User: The starting design is a 67-residue minibinder against PptA, a bacterial phenylpyruvate tautomerase. How does it sit?

Target: MPLARIETRRVWAPEQVQAIIEAIYQAQREALKVPEDDRQIRFYSLPPEHFHVPPGKSENYTLVEITLFAGRSVDAKRALYSAIVRNLGALGIAANDVLVVVHEAPLENWGIRGGQAACDVELGFRLDV

Starting binder: DDSFFALFDAFMKPAKNMSPSERREQLQNMMNLILALIRSAIERGDKERAAQLFKLYLELKRIREEQ

Here is the predicted structure of the unmutated complex.
Amino acid sequence: MPLARIETRRVWAPEQVQAIIEAIYQAQREALKVPEDDRQIRFYSLPPEHFHVPPGKSENYTLVEITLFAGRSVDAKRALYSAIVRNLGALGIAANDVLVVVHEAPLENWGIRGGQAACDVELGFRLDV
Amino acid sequence: DDSFFALFDAFMKPAKNMSPSERREQLQNMMNLILALIRSAIERGDKERAAQLFKLYLELKRIREEQ
């Protein structure tokens, strides 16, 4: 159930956008053991004047925000960050141009399956990995 | 099309000052990502795109074997 939001400060060609989305998805699969096809990823290109960055970042700066159910181990998060940087690196995005931020929310803060709190339903997967 | 060529070009350009072992690892990471893109194309029934990606995969494999 990870939710990913990808924000870039340049326009990428459509196939590059799909590859970036795939890179994030595969990183989630590897690090978080998410079910196959649990793909909830949004991609946004912003003009540079609407996306200011610190000195030393390039036009390829990429912000990845991922919202998770609370309870993932620190090791899973470390693996997630490493996999994202590796996969985006395969696409020519330098490690210094990648920022990953994780937002955790407890189960009661998720409205799922037609308006049910996630704490009230059977999820069918492990959260403590 | 222009979008596919942009992706192809990104994969085919070596990183500056990369060691041979770093290049082999980069090629493996690229090949793994292309396999995922191929699976995605097959799942949506885009046989033409899957075939294009497979040709790219084979070319990267050949290059890696030369490293």

Expert: All structures and outcomes here come from prediction, with nothing measured in the lab. The binder lies across two target helices. Its L33, A36 and L37 cover the target's A19, E22, A23 and Q26, while F11, N29, M30 and L33 reach the target's R86, A90 and L91. Binder S3, L7 and R49 gather around target E15.

User: The first step edits the binder with S3Q/M30V/A36Y. S3 touches target P14 and E15, M30 meets A90, and A36 meets E22 and Q26. What happens?

Expert: It ranks far lower, with no reliable pose. Tyrosine may crowd the space alanine fills, but the three edits cannot be separated.

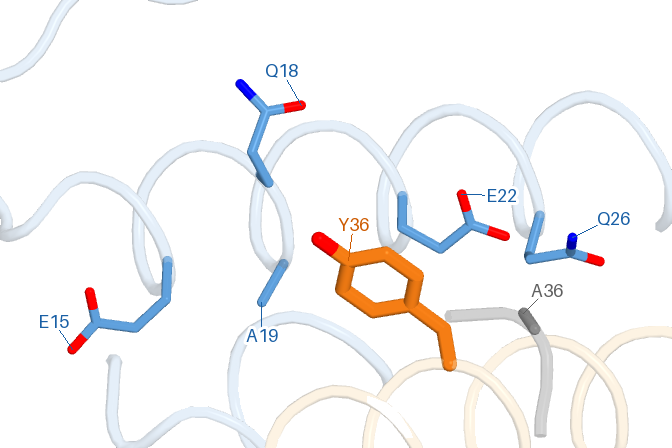
A36Y near target E22 and Q26, with the old side chain gray, the new one orange and target residues blue. In every panel, a dashed line is a polar contact in that particular model; the text goes by what most predictions agree on, which may be fewer bonds.

User: What about R49H alone? R49 forms a salt bridge with target E15.

Expert: That is expected to hurt badly, and the binder finds no dependable placement. Histidine is shorter and mostly neutral, so this pose probably relies on arginine's reach and charge.

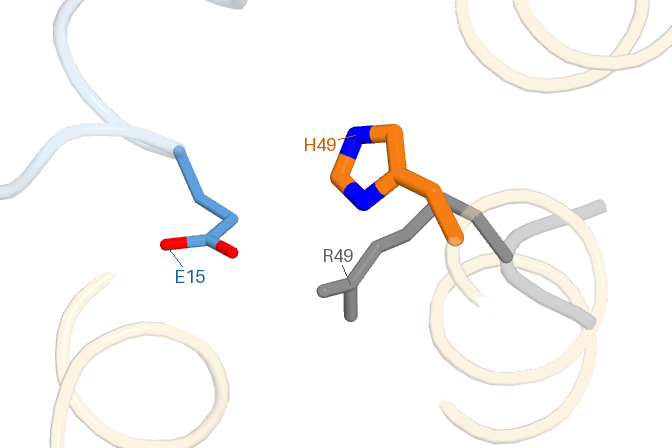
R49H beside target E15.

User: And F11Y/M30F/A36E? F11 rests on target L91, M30 on A90, and A36 on E22 and Q26.

Expert: The set is computed to be strongly unfavorable, leaving the pose uncertain. Extra bulk near target A90 and L91 could be responsible, as could an acid facing E22.

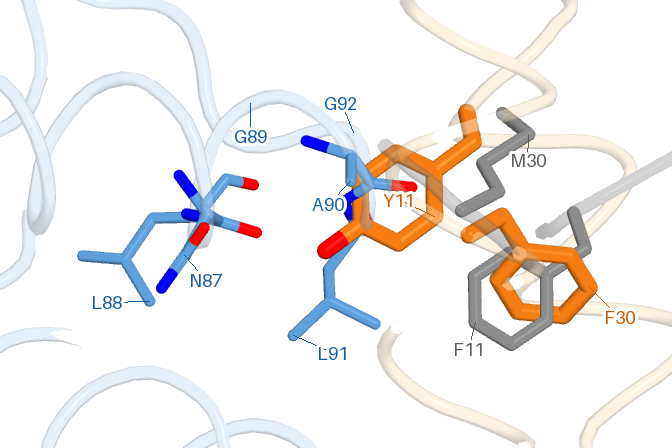
F11Y/M30F laid onto the earlier pose, near target A90 and L91.

User: A36K puts a positive charge where alanine touches target E22 and Q26. How does it fare?

Expert: It ranks much lower, without a trustworthy pose. Lysine could in principle pair with target E22, so space may matter more than charge here.

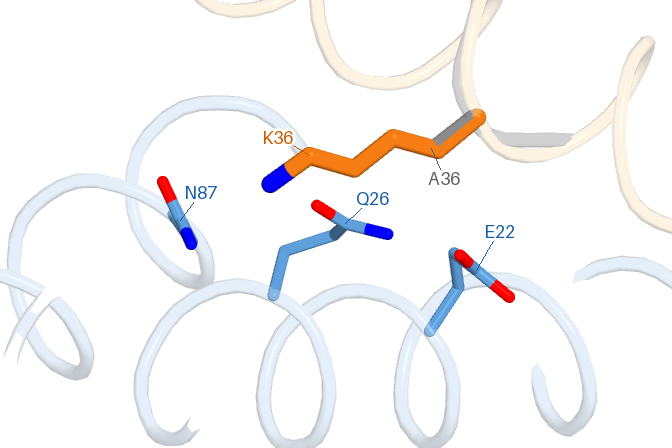
A36K laid onto the earlier pose, near target E22 and Q26.

User: Next is P14R/L33I/S40L. Binder P14 has no lasting contact, L33 touches target E22, A23 and L91, and S40 grazes E22.

Expert: This ranks higher and becomes the working design. R14 hydrogen-bonds to the backbone of target A90 and lies against G92, I33 meets N87 and L91, and L40 stays peripheral. Binder F4 gains target E15, while S3 loses its hold. Arginine suits exposed backbone carbonyls at a helix end, though no edit can take sole credit.

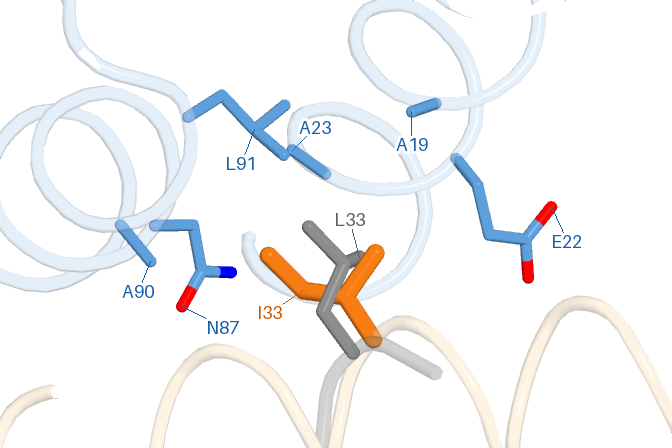
L33I among target A23, N87 and L91.

User: From there, L7F/R14K/I33L? L7 now touches target Q16, and R14 and I33 sit as you describe.

Expert: The combination is expected to hurt greatly, and no convincing pose emerges. These swaps look conservative, but lysine offers fewer hydrogen-bond donors and both nonpolar side chains change shape. Any of them could matter.

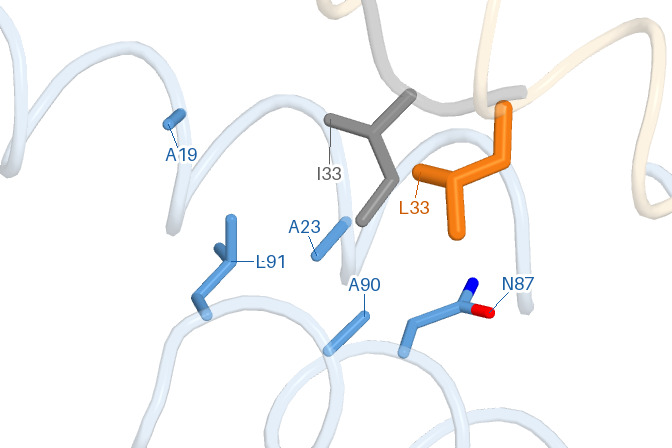
I33L near target A23, N87 and L91.

User: What does A36Q do? The alanine still faces target E22 and Q26.

Expert: It is computed to be very unfavorable, with the placement unresolved. Even an uncharged side chain fares poorly, which points again to size.

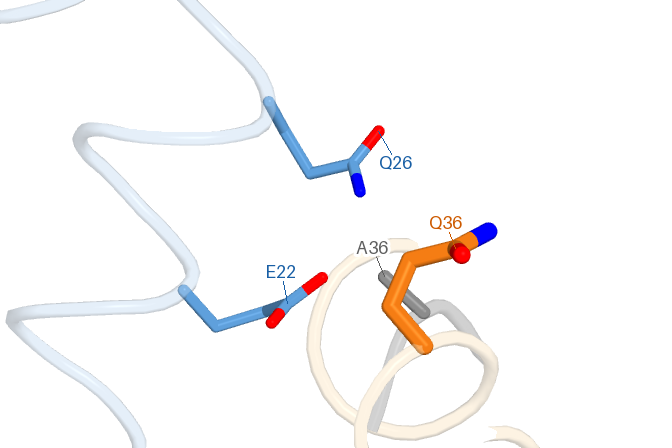
A36Q beside target E22 and Q26.

User: And L7Y, replacing the leucine against target Q16?

Expert: The design ranks far lower and has no settled pose. An aromatic ring may be too large for this spot.

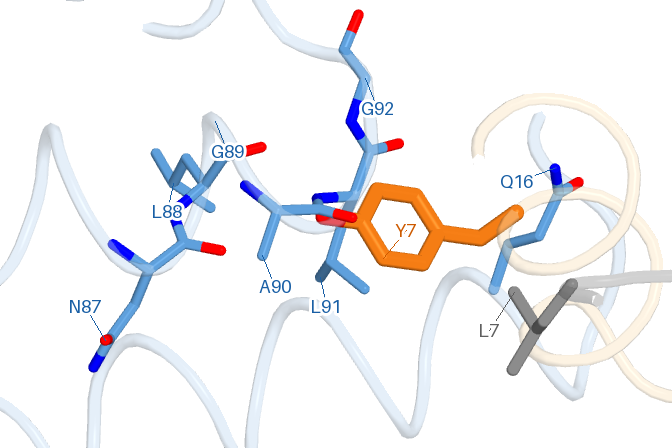
L7Y laid onto the earlier pose, near target Q16 and L91.

User: A36G removes the methyl group that touches target E22 and Q26. What follows?

Expert: It is expected to help, so it joins the working design. G36 only brushes those residues, but binder I33 gains target A19 and E22, and binder N32 gains a backbone hydrogen bond with target Q26. Binder R49 loses a bond to target Q18. Glycine usually costs helix stability, yet here it probably lets the helices nestle closer.

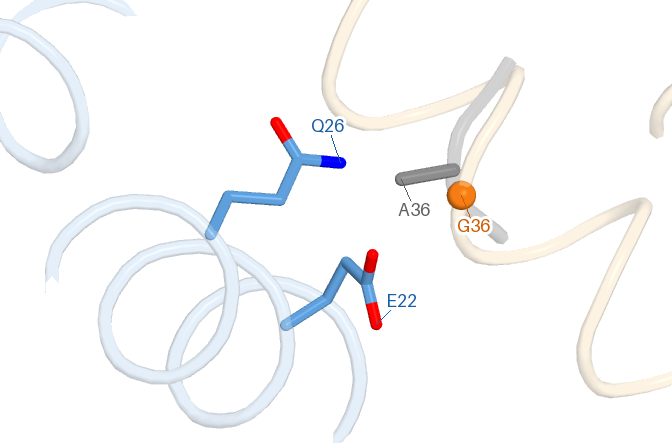
A36G opposite target E22 and Q26.

User: How about F4Y? F4 lies against target E15.

Expert: It ranks about level, and the working design stays as it is. Y4 keeps that contact, and binder L7 also reaches target E15. The hydroxyl seems to add little.

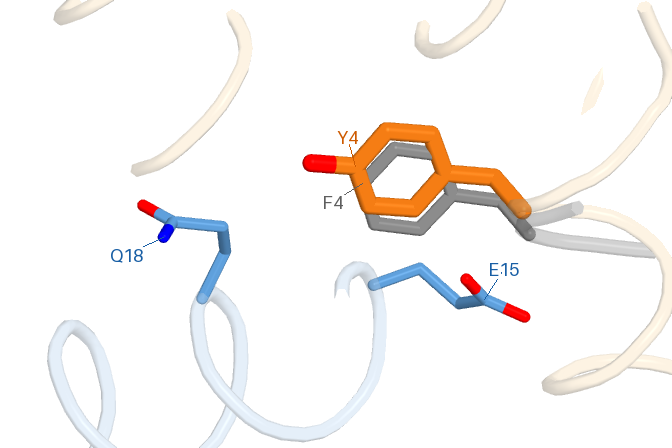
F4Y near target E15 and Q18.

User: L7N makes the residue touching target Q16 polar. What is the prediction?

Expert: A much lower ranking. N7 still touches target Q16, but binder R14, N29 and N32 lose contacts while others form. Together with the tyrosine result, this suggests the position needs a medium-sized nonpolar side chain.

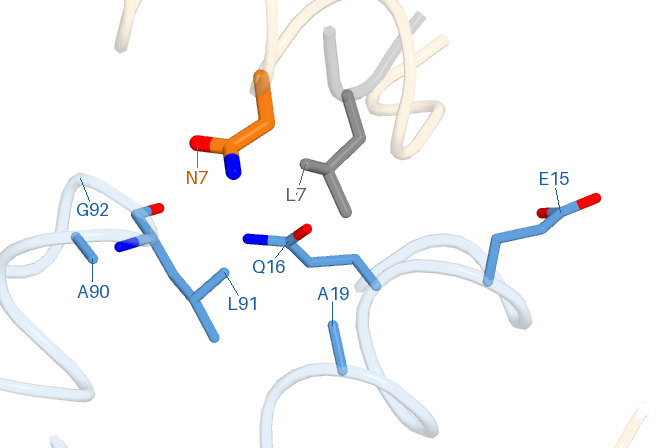
L7N near target Q16, A19 and L91.

User: Now N29A/I34M/R49H. N29 touches target R86, while I34 and, by this point, R49 have no regular partner.

Expert: These are computed to be favorable, and all enter the working design. The pose shifts: A29 meets target N87, H49 hydrogen-bonds to E15, and M34 makes no lasting contact. Binder S3 gains target Q16, F4 gains A19 and L7 gains L91. R49H alone hurts the starting design, but here there is no salt bridge left to lose, which may explain the difference. Its own contribution remains unknown.

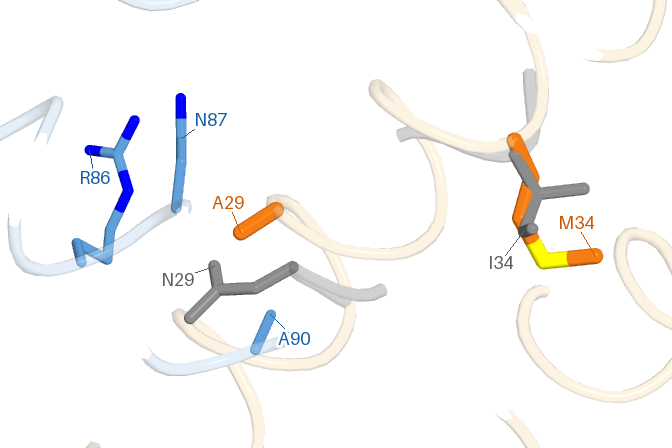
N29A/I34M with target R86, N87 and A90.

User: What of I33Y/L40Y/L53K? I33 touches target A19, E22, A23 and L91, L40 skims Q18, and L53 skims E15.

Expert: They are expected to hurt severely, and no credible pose remains. Tyrosine may overfill the central patch that I33 occupies, though the other edits could contribute.

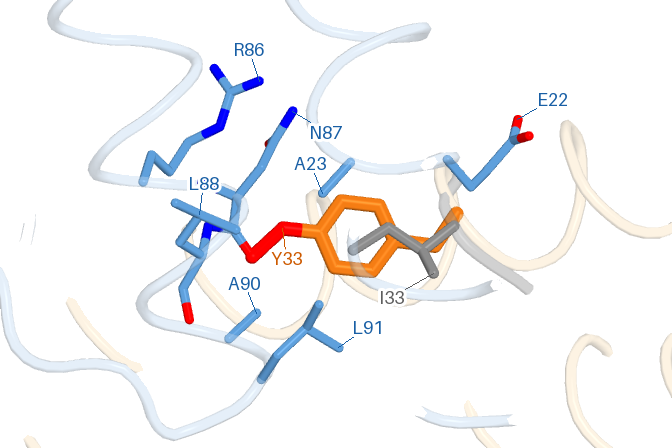
I33Y near target E22, A23 and L91.

User: And F4M/R39K/L58D? F4 covers target E15 and A19, binder R39 grazes target E36, and L58 has no stable target contact.

Expert: That ranks lower. M4 keeps target E15, adding a backbone hydrogen bond, but loses A19. K39 still just grazes E36, and D58 finds no partner. Binder S3, A29 and M30 lose contacts too. Methionine may fill the space less well than the ring, or aspartate may unsettle the binder's third helix.

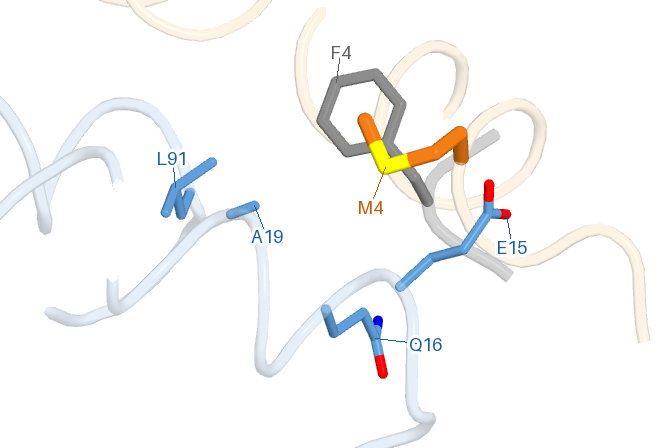
F4M near target E15 and A19.

User: Suppose the same swap comes in F4M/E43K/E65D, where neither glutamate holds on to the target?

Expert: This too is computed to be unfavorable. M4 again loses target A19, K43 skims target D37, and D65 gains nothing. The shared edit casts suspicion on F4M, although it is never tested alone.

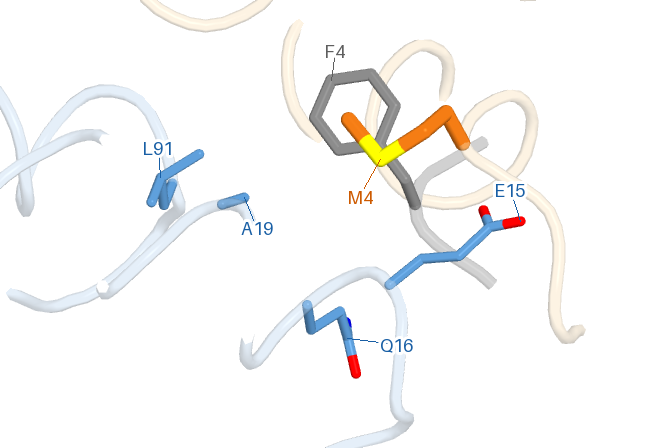
F4M with target E15, Q16 and A19.

User: L56I changes a third-helix residue with no consistent target contact. Does it matter?

Expert: It is expected to hurt. I56 has no partner either, yet binder S3, F4 and L7 lose target Q16, A19 and L91 respectively. Direct contacts cannot explain this; altered packing inside the binder might. A similar rearrangement accompanies both F4M sets, so it need not be specific to methionine.

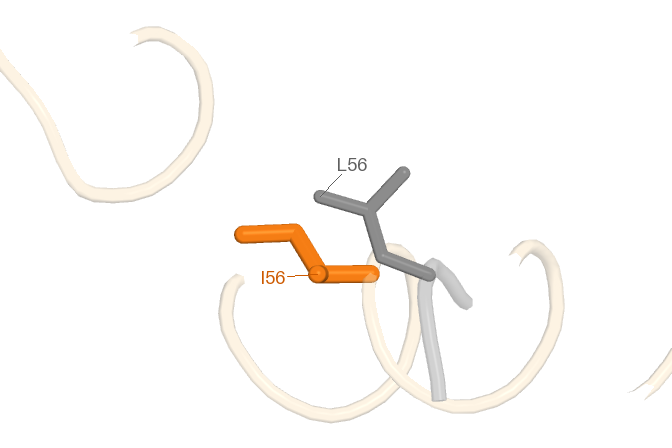
L56I, with no target residue close enough to draw.

User: Then D2N/L37A/L40V? D2 has a backbone hydrogen bond with target Q16, L37 covers E15, Q18 and A19, and L40 brushes Q18.

Expert: The ranking falls steeply. All three new residues make only glancing contact, and binder L7 loses target L91. Removing L37's broad nonpolar surface is a plausible cause, though it is not isolated.

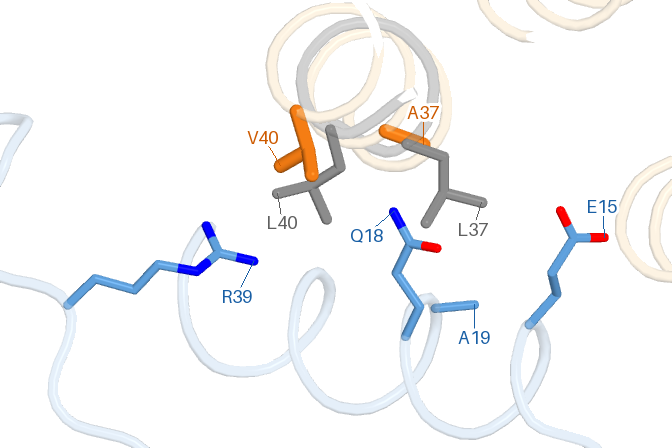
L37A/L40V near target E15, Q18 and A19.

User: Consider L7D/R14V/E25R. L7 touches target Q16 and L91, R14 bonds to the A90 backbone, and E25 grazes R86.

Expert: They are computed to be highly unfavorable. D7 hydrogen-bonds to target Q16 but gives up L91, V14 loses its partner, and R25 sits near the like-charged R86. Binder Q26 and M30 also lose contacts on that helix. One new hydrogen bond apparently cannot offset so much.

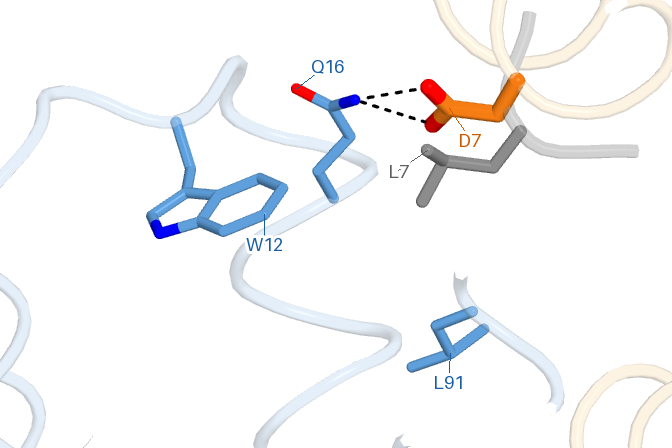
L7D near target Q16 and L91.

User: What about S3L/F11L/L53I? S3 has a backbone hydrogen bond with target Q16, F11 rests on A90, and L53 skims E15.

Expert: This ranks lower. L3 lies against target E15 and Q16 without that bond, L11 no longer holds A90, and I53 remains marginal. The lost bond and the lost ring contact could both contribute.

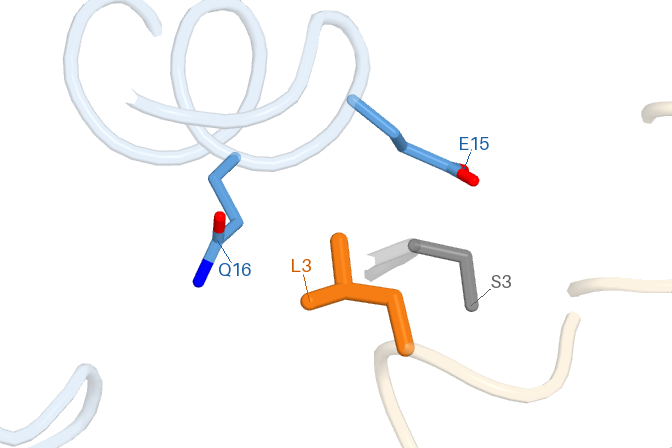
S3L beside target E15 and Q16.

User: Which design comes out best overall?

Expert: The working design carrying P14R/N29A/L33I/I34M/A36G/S40L/R49H. It ranks far above the start and has a confidently predicted interface.

Its sequence: DDSFFALFDAFMKRAKNMSPSERREQLQAMMNIMLGLIRLAIERGDKEHAAQLFKLYLELKRIREEQ

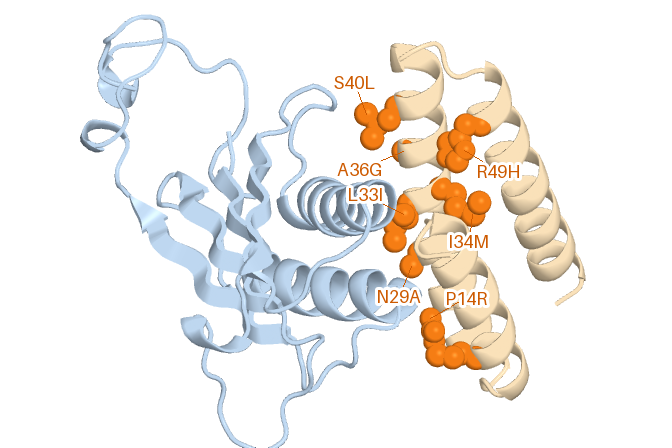
The whole complex, with the target pale blue, the binder pale orange and side chains that differ from the start as orange spheres.

User: So what does this target want from a binder?

Expert: The predictions favor nonpolar side chains fitted across its two helices. Binder I33 sits centrally on target A19, E22, A23 and L91, with L37 on E15, Q18 and A19. Binder F4, L7, F11 and M30 extend that cover over target A19, A90 and L91.

Around the edge, they favor hydrogen bonds: binder R14 and Q26 to the target backbone at A90, binder D2 and S3 with target Q16, and binder H49 to target E15. What suits position 49 appears to depend on the pose.

The clearest evidence comes from single edits. Position 36 favors glycine, position 7 favors leucine over tyrosine or asparagine, and position 4 accepts either phenylalanine or tyrosine. Avoid long side chains at 36, even with a complementary charge, and be cautious with indirect positions such as L56. Grouped edits also argue, less firmly, against enlarging I33, trimming L37 or replacing R14.